# Interface chemistry of a nanobody designed against Rrf2

The target was protein Rrf2 from Thermodesulfobacteriota: MKLSTRSRYGVRLILDLALHGHEGPVRLGVVAQRQGIGIKYLEQIIIPLKKANYVASVRGPKGGHMLTRPSEEITVGEIVKLMEGGLRLTRCINYPGECQRSDQCVTRILWKEATEAIHERLDSITFKELMNRSSSWDTPKACGLESEKP

The starting binder was a 123-residue nanobody: QVQLVESGGGLVQAGGSLRLSCAASESLSSINLMGWFRQAPGPEREFVATIIIDNGDTYYRNSVKGRFTISRDNAKNTVYLQMNNMKPEDTAVYYCAAVRDPSDGDYDNFYYWGQGTQVTVSS

Structure prediction before any mutation:
Amino acid sequence: MKLSTRSRYGVRLILDLALHGHEGPVRLGVVAQRQGIGIKYLEQIIIPLKKANYVASVRGPKGGHMLTRPSEEITVGEIVKLMEGGLRLTRCINYPGECQRSDQCVTRILWKEATEAIHERLDSITFKELMNRSSSWDTPKACGLESEKP
Amino acid sequence: QVQLVESGGGLVQAGGSLRLSCAASESLSSINLMGWFRQAPGPEREFVATIIIDNGDTYYRNSVKGRFTISRDNAKNTVYLQMNNMKPEDTAVYYCAAVRDPSDGDYDNFYYWGQGTQVTVSS
Repeated sequence: MKLSTRSRYGVRLILDLALHGHEGPVRLGVVAQRQGIGIKYLEQIIIPLKKANYVASVRGPKGGHMLTRPSEEITVGEIVKLMEGGLRLTRCINYPGECQRSDQCVTRILWKEATEAIHERLDSITFKELMNRSSSWDTPKACGLESEKP
Repeated sequence: QVQLVESGGGLVQAGGSLRLSCAASESLSSINLMGWFRQAPGPEREFVATIIIDNGDTYYRNSVKGRFTISRDNAKNTVYLQMNNMKPEDTAVYYCAAVRDPSDGDYDNFYYWGQGTQVTVSS
């Protein structure tokens, strides 16, 4: 099981705004260039973030995008949940009806418990904490998972 | 276009209190969120507090939690920032900010800004 490109890039977008947004709004094209993400794809990713009130825009020549709340009030888990519709190791954890054996499958309980542990860990990590960890983040290849297709 | 008018700034001694007000030119029912940012000499502009108008959820910069409270009065189209136990590091120009509700089907959620009000905390 792997996180989608939506989730990974959503997390990187929020982190980029947290790192660079304190000096003013950040243009999405600048995020695209810094993160090595296609601008058209970022335009799609930012929409649910705006609808969920994580990001807002600023008009004008000094405009761009900003977080609507401090980085210490946003967890990695809530962004992943927004982008994925939930955290899961297997599809049958969140959608029991898609597997005819889901209510009789003893290993589903195991995967559900593991999924919950992943969720709890991600929810314990704020973007402020990621900012502190990323103080040397000048390179676009900080994460080897960037090459996976959406 | 939303116009925002701040008031209530001024000089206060450390440990004192001030209440800032921000009146919006339109009903809060057309506003998605409102909040406060501040800018001091030297540091960059920083987030202070936000309230989501629809459900009343509030978010605060960690350094002001427990001291500052954001609230709203829908009848007066006004958002307040109650600042208690103020410290010299709270000295800044405080800006009210708002984002209009994009309920008419577009995703164009831009910030609108007030002119700012000076808050000075003396030792």

The site on the target comprised strand residues A56, S57, M66 and L67, helical residues H22, K50 and K51, and loop residues N53, V58, R59 and T68 to E73. Numbering is sequential along each chain and follows no antibody scheme. All structures and binding effects described here were computed; none were measured. Each round mutated the incumbent, the best design so far, and was judged against it.

## 1. D106->S and Y111->F

According to the structural model, D106->S with Y111->F, both in CDR3, increased binding. The starting design had no reliable pose. Now F111 lay against target A56, V58, M66 and T68 and paired its backbone with target S57, while S106 made no lasting contact. Phenylalanine plausibly suited this largely nonpolar patch, though neither mutation was tested alone. Both were kept.

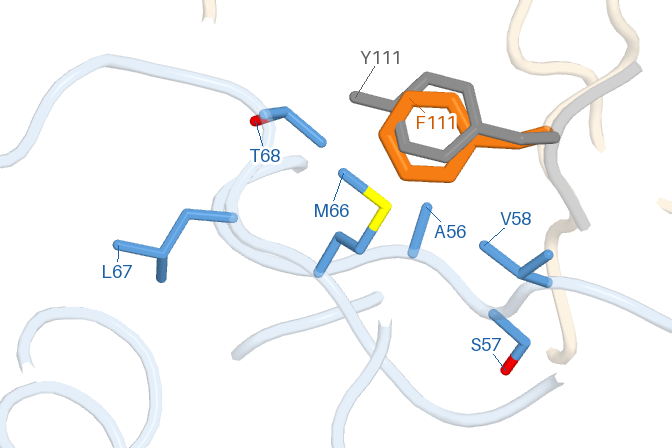
Y111->F, with the old side chain in gray, the new in orange, and target A56, S57, V58, M66, L67 and T68 in blue. Here and below, any dashes link polar atoms that lie close in one sampled model; the text counts only contacts that most of the models share.

## 2. F110->K

F110->K in CDR3 appeared detrimental to predicted binding and was discarded. F110 had rested against target S57 and R59, whereas the variant could not be placed confidently. Lysine may have been repelled by the arginine.

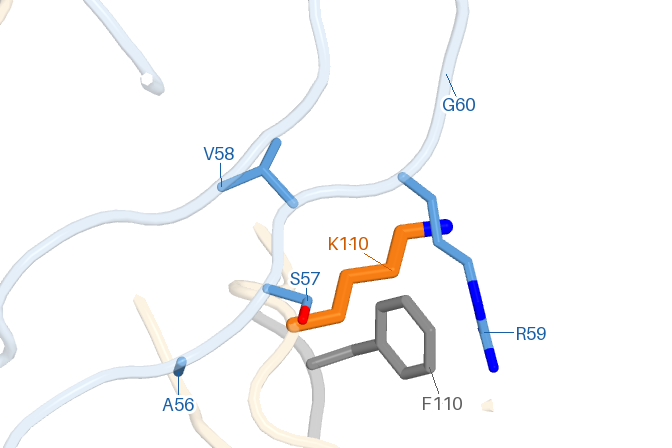
F110->K, overlaid on the earlier pose beside target S57 and R59.

## 3. Y59->P and V99->L

With Y59->P and V99->L, modelled binding got far worse, and the incumbent stood. In CDR2, Y59 had hydrogen-bonded to target R69 and lain against R69 and E73; in CDR3, V99 had touched target A56. No dependable pose remained. Proline cannot supply that hydrogen bond and may have distorted the backbone, but either mutation could have been responsible.

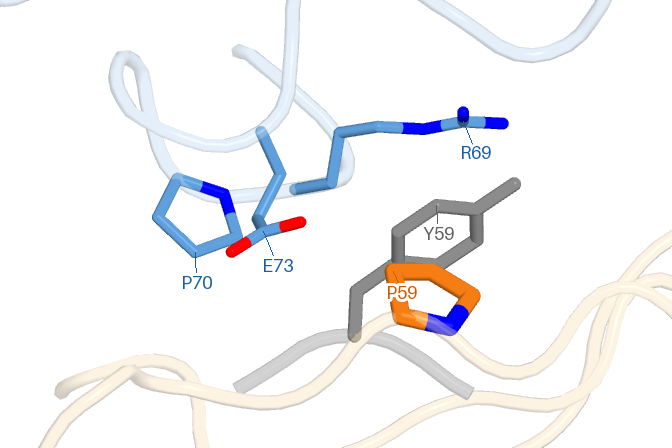
Y59->P near target R69, P70 and E73.

## 4. L33->I and Y59->L

The model indicated that L33->I with Y59->L greatly decreased binding, and neither was retained. L33, in CDR1, had contacted target N53 and T68, but the variant's placement was uncertain. Isoleucine moved the side-chain branch closer to the backbone, while leucine removed the ring and hydroxyl facing target R69.

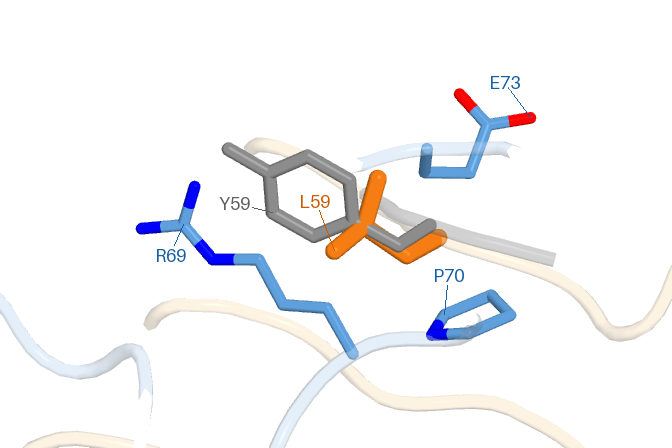
Y59->L near target R69, P70 and E73.

## 5. Y112->Q

Y112->Q in CDR3 appeared inconsequential for predicted binding and was not adopted. The tyrosine's hydrogen bond to target R59 disappeared, glutamine found no steady partner, and the binder's D108 lost its salt bridge to target K50. Binder F111 also lost touch with target M66 and T68. The contacts did not explain why this cost so little.

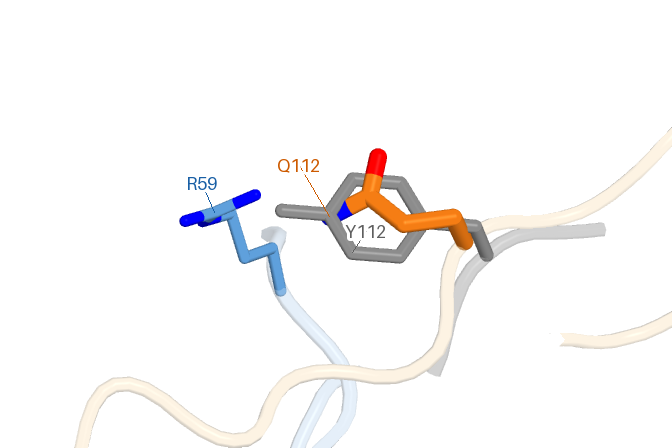
Y112->Q beside target R59.

## 6. T50->N and Y59->N

As for T50->N and Y59->N in CDR2, computed binding got worse, and both were dropped. Binder T50 had hydrogen-bonded to the backbone of target T68, and Y59 to target R69. The variant had no convincing pose. Asparagine also forms hydrogen bonds, so shape and reach probably mattered at one or both positions.

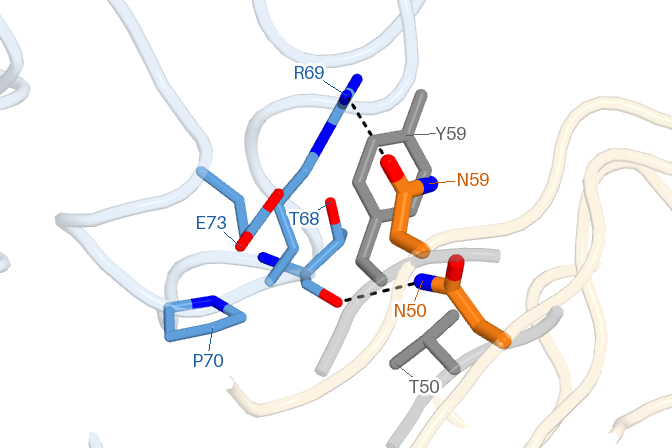
T50->N and Y59->N near target T68, R69, P70 and E73.

## 7. L33->E and F111->L

In the structural model, L33->E with F111->L sharply decreased binding, leaving no reliable pose and the incumbent unchanged. Glutamate brought a charge to where leucine had met target N53 and T68, and the binder lost its ring against target A56, V58 and M66. Either could have weakened the packing.

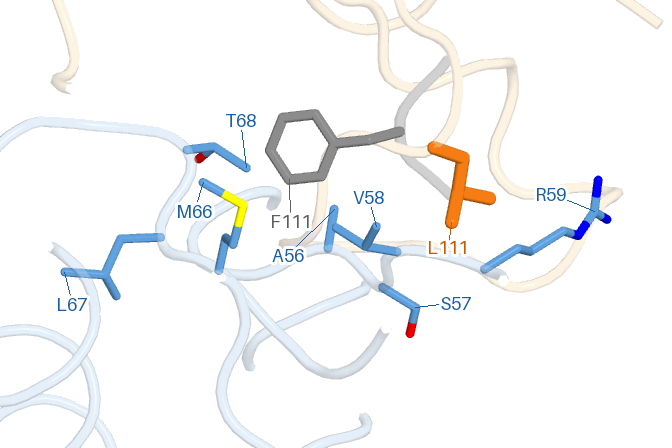
F111->L, overlaid on the earlier pose near target A56, V58, M66 and T68.

## 8. L33->F

L33->F appeared harmful to predicted binding and was set aside. The variant could not be positioned with confidence. Since phenylalanine is also hydrophobic, the space beside target N53 and T68 seemed to select for size or shape.

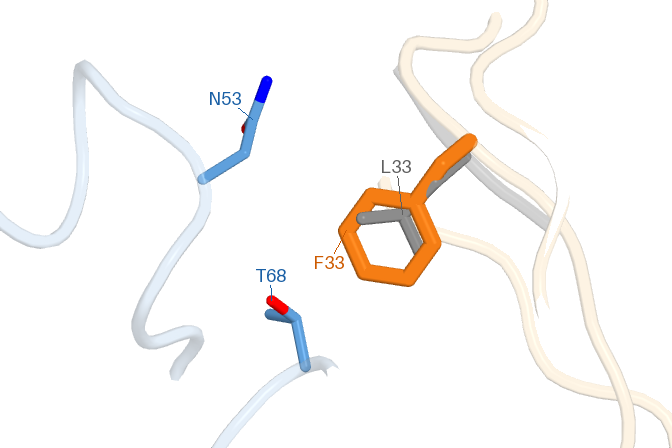
L33->F beside target N53 and T68.

## 9. Y107->F and F111->H

When it came to Y107->F and F111->H in CDR3, modelled binding got much worse, and the incumbent remained. Y107 had leaned on target K51, and F111 on the patch around target V58; no trustworthy pose survived. The more polar histidine may have suited that patch poorly, though the lost hydroxyl of Y107 could also have mattered.

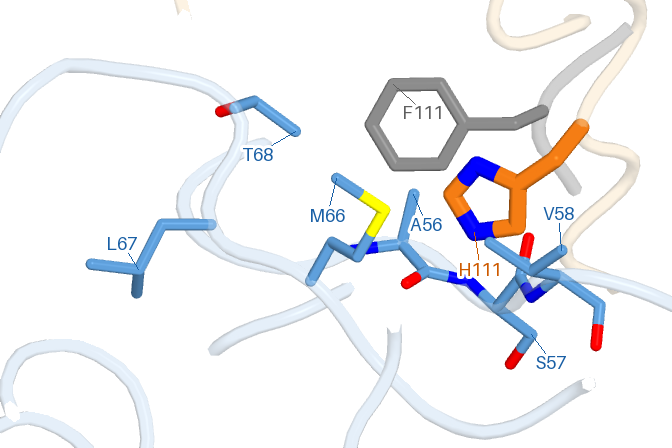
F111->H, overlaid on the earlier pose near target A56, V58, M66 and T68.

## 10. F110->Y and F111->W

According to the model, F110->Y with F111->W decreased binding, so neither was kept. Y110 preserved the contacts with target S57 and R59, and W111 the backbone bond to target S57. However, neither W111 nor the binder's framework residue W113 now reached target M66, suggesting that the added bulk disturbed the fit.

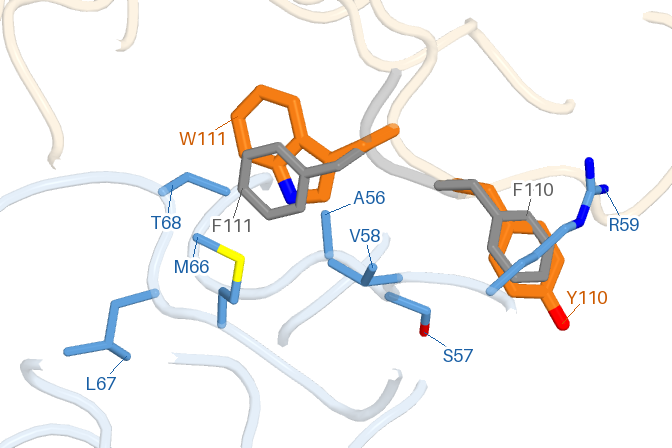
F110->Y and F111->W near target A56 to R59 and M66 to T68.

## 11. F110->D

F110->D appeared strongly detrimental to computed binding and was rejected. Aspartate might have paired with target R59, yet no credible pose emerged. Taken with the lysine of round 2, this suggested that the position needed nonpolar packing and tolerated neither charge.

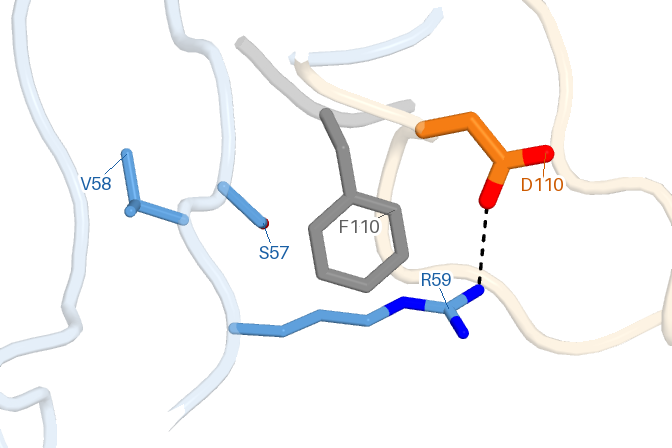
F110->D near target S57, V58 and R59.

## 12. D101->S

With D101->S in CDR3, predicted binding got far better, and the variant became the incumbent. Neither residue touched the target consistently, so the contacts did not explain the gain. Removing the charge may have favored a loop conformation suited to binding.

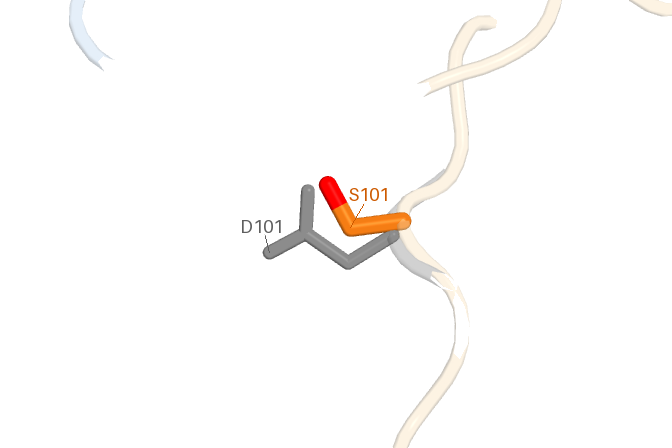
D101->S, with no target residue close enough to be drawn.

## 13. F111->W

In the model, F111->W alone decreased binding, and phenylalanine stayed. Tryptophan retained the packing against target A56, V58, M66 and T68 and the backbone bond to target S57. The unchanged partners offered no explanation, although the larger ring may have fitted less comfortably.

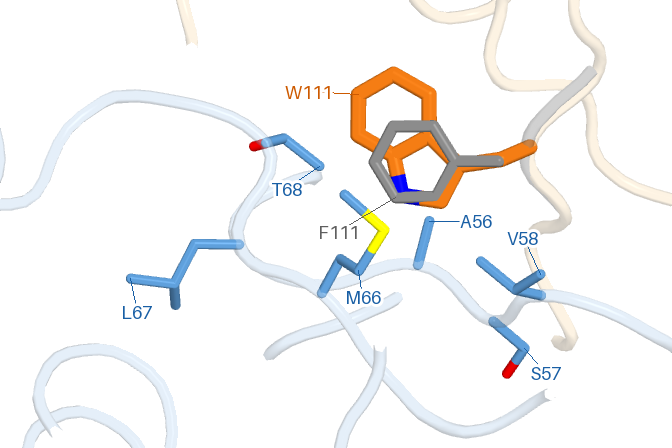
F111->W near target A56, S57, V58, M66 and T68.

## 14. V99->L

V99->L alone appeared highly damaging to predicted binding and was discarded. Leucine still touched target A56, but binder N32 and L33 lost, respectively, a hydrogen bond and packing with target N53, and the salt bridge from binder D108 to target K50 broke. A new contact between binder E44 and target E23 did not compensate. The longer side chain probably displaced its surroundings.

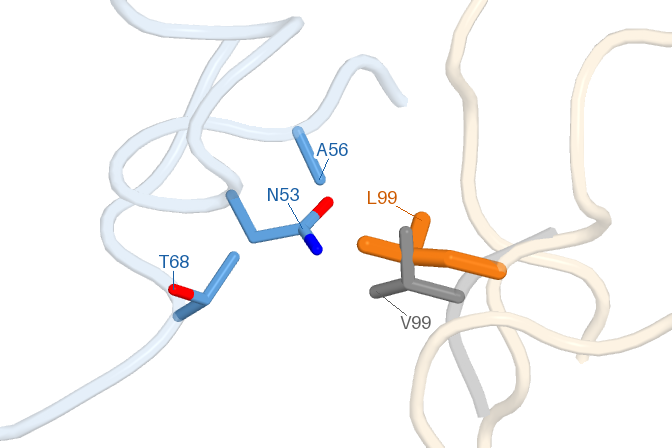
V99->L near target N53, A56 and T68.

## 15. Y107->I and F110->K

For Y107->I with F110->K, modelled binding got far worse, and the incumbent held. The nanobody adopted a different pose. Where the original residues had met target K51, S57 and R59, I107 only grazed target R27, and K110 target E23 and G24. This was consistent with lysine being unwelcome beside R59, though isoleucine may have contributed.

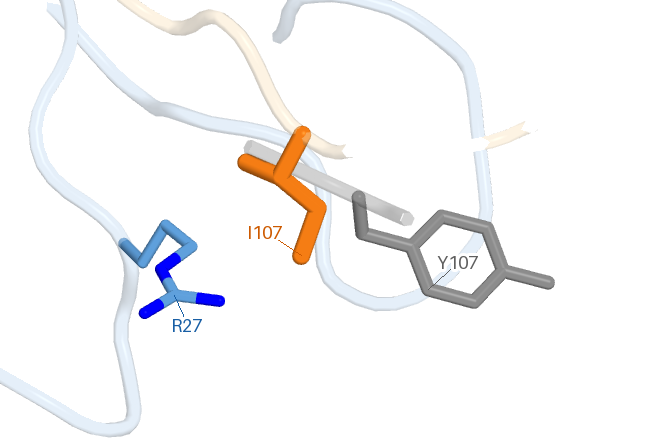
Y107->I near target R27, with the old binder overlaid on the new pose.

## 16. F110->V

According to the structural model, F110->V increased binding, and it was carried forward. Valine kept the contact with target R59 but not S57. Binder F47 also lost its packing against target R69 and P70, as did binder N109 against target K50. These losses did not account for the gain, but a small nonpolar residue apparently sufficed.

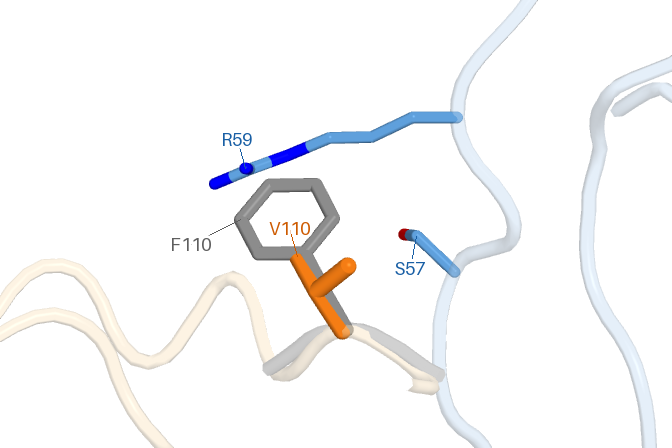
F110->V beside target S57 and R59.

## 17. N109->L

N109->L in CDR3 appeared detrimental to computed binding and was not retained. Asparagine had hydrogen-bonded to target N53 and the backbone of target K50. Leucine instead lay against target K50, N53 and A56, keeping the backbone pairing with S57. In the binder's framework, E44 and F47 gained contacts while R61 lost touch with target P70. The new packing seemingly could not replace the hydrogen bonds.

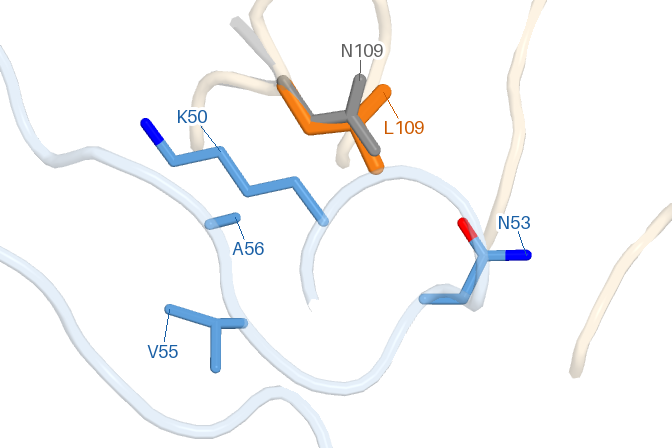
N109->L near target K50, N53, V55 and A56.

## 18. Y107->G and V110->F

With Y107->G and V110->F, predicted binding stayed about where it was, and the incumbent was kept. G107 only brushed target I47, K50 and K51, while F110 met target S57 and R59 again. Binder N109 gained packing against target K50 and a hydrogen bond to the backbone of target V55, and binder E44 reached target H22. These gains may have offset any cost of removing the tyrosine.

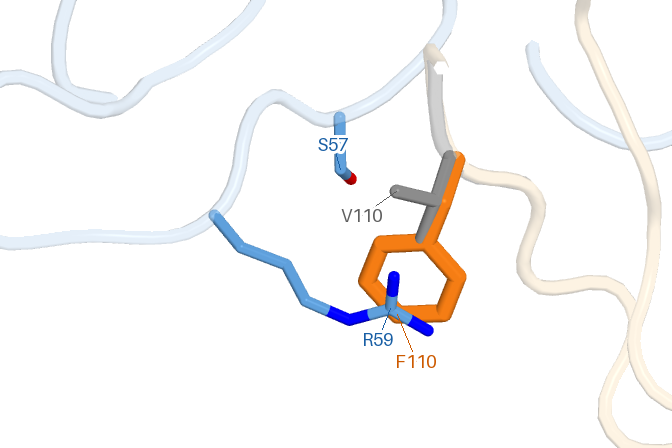
V110->F beside target S57 and R59.

## The final design and what the target favored

The best design, from round 16, carried D101->S, D106->S, F110->V and Y111->F: QVQLVESGGGLVQAGGSLRLSCAASESLSSINLMGWFRQAPGPEREFVATIIIDNGDTYYRNSVKGRFTISRDNAKNTVYLQMNNMKPEDTAVYYCAAVRSPSDGSYDNVFYWGQGTQVTVSS

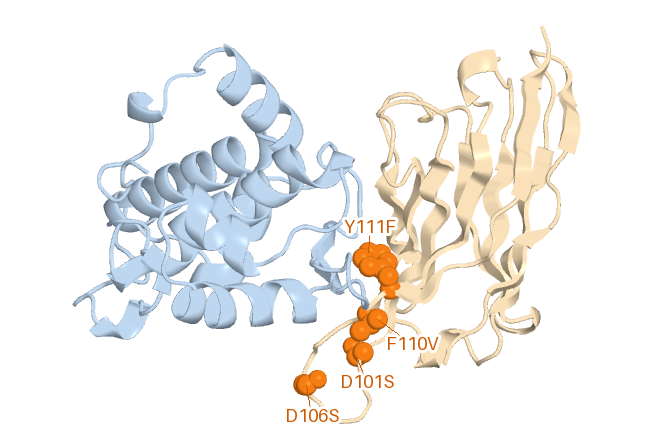
The final complex, with the target in pale blue, the binder in pale orange and the side chains that differ from the start as orange spheres.

This design was predicted to bind far better than the start, through a confidently modelled interface. In CDR3, N109 and F111 paired their backbones with target S57, and D108 formed a salt bridge with target K50. Binder N32 and L33 met target N53, while binder T50, Y59 to N62 and K65 lined the target loop from T68 to E73.

In the binder, the predictions favored phenylalanine at 111 for the patch formed by target A56, V58, M66 and T68, and hydrogen-bonding asparagine at 109. They preferred compact valines at 99 and 110, leucine at 33, and serine over aspartate at 101, despite its lack of steady contact. Binder T50 and Y59 seemed worth preserving, although they were changed only in paired mutations. The predictions argued against either charge at 110, leucine at 109, and added bulk at 33, 99 or 111.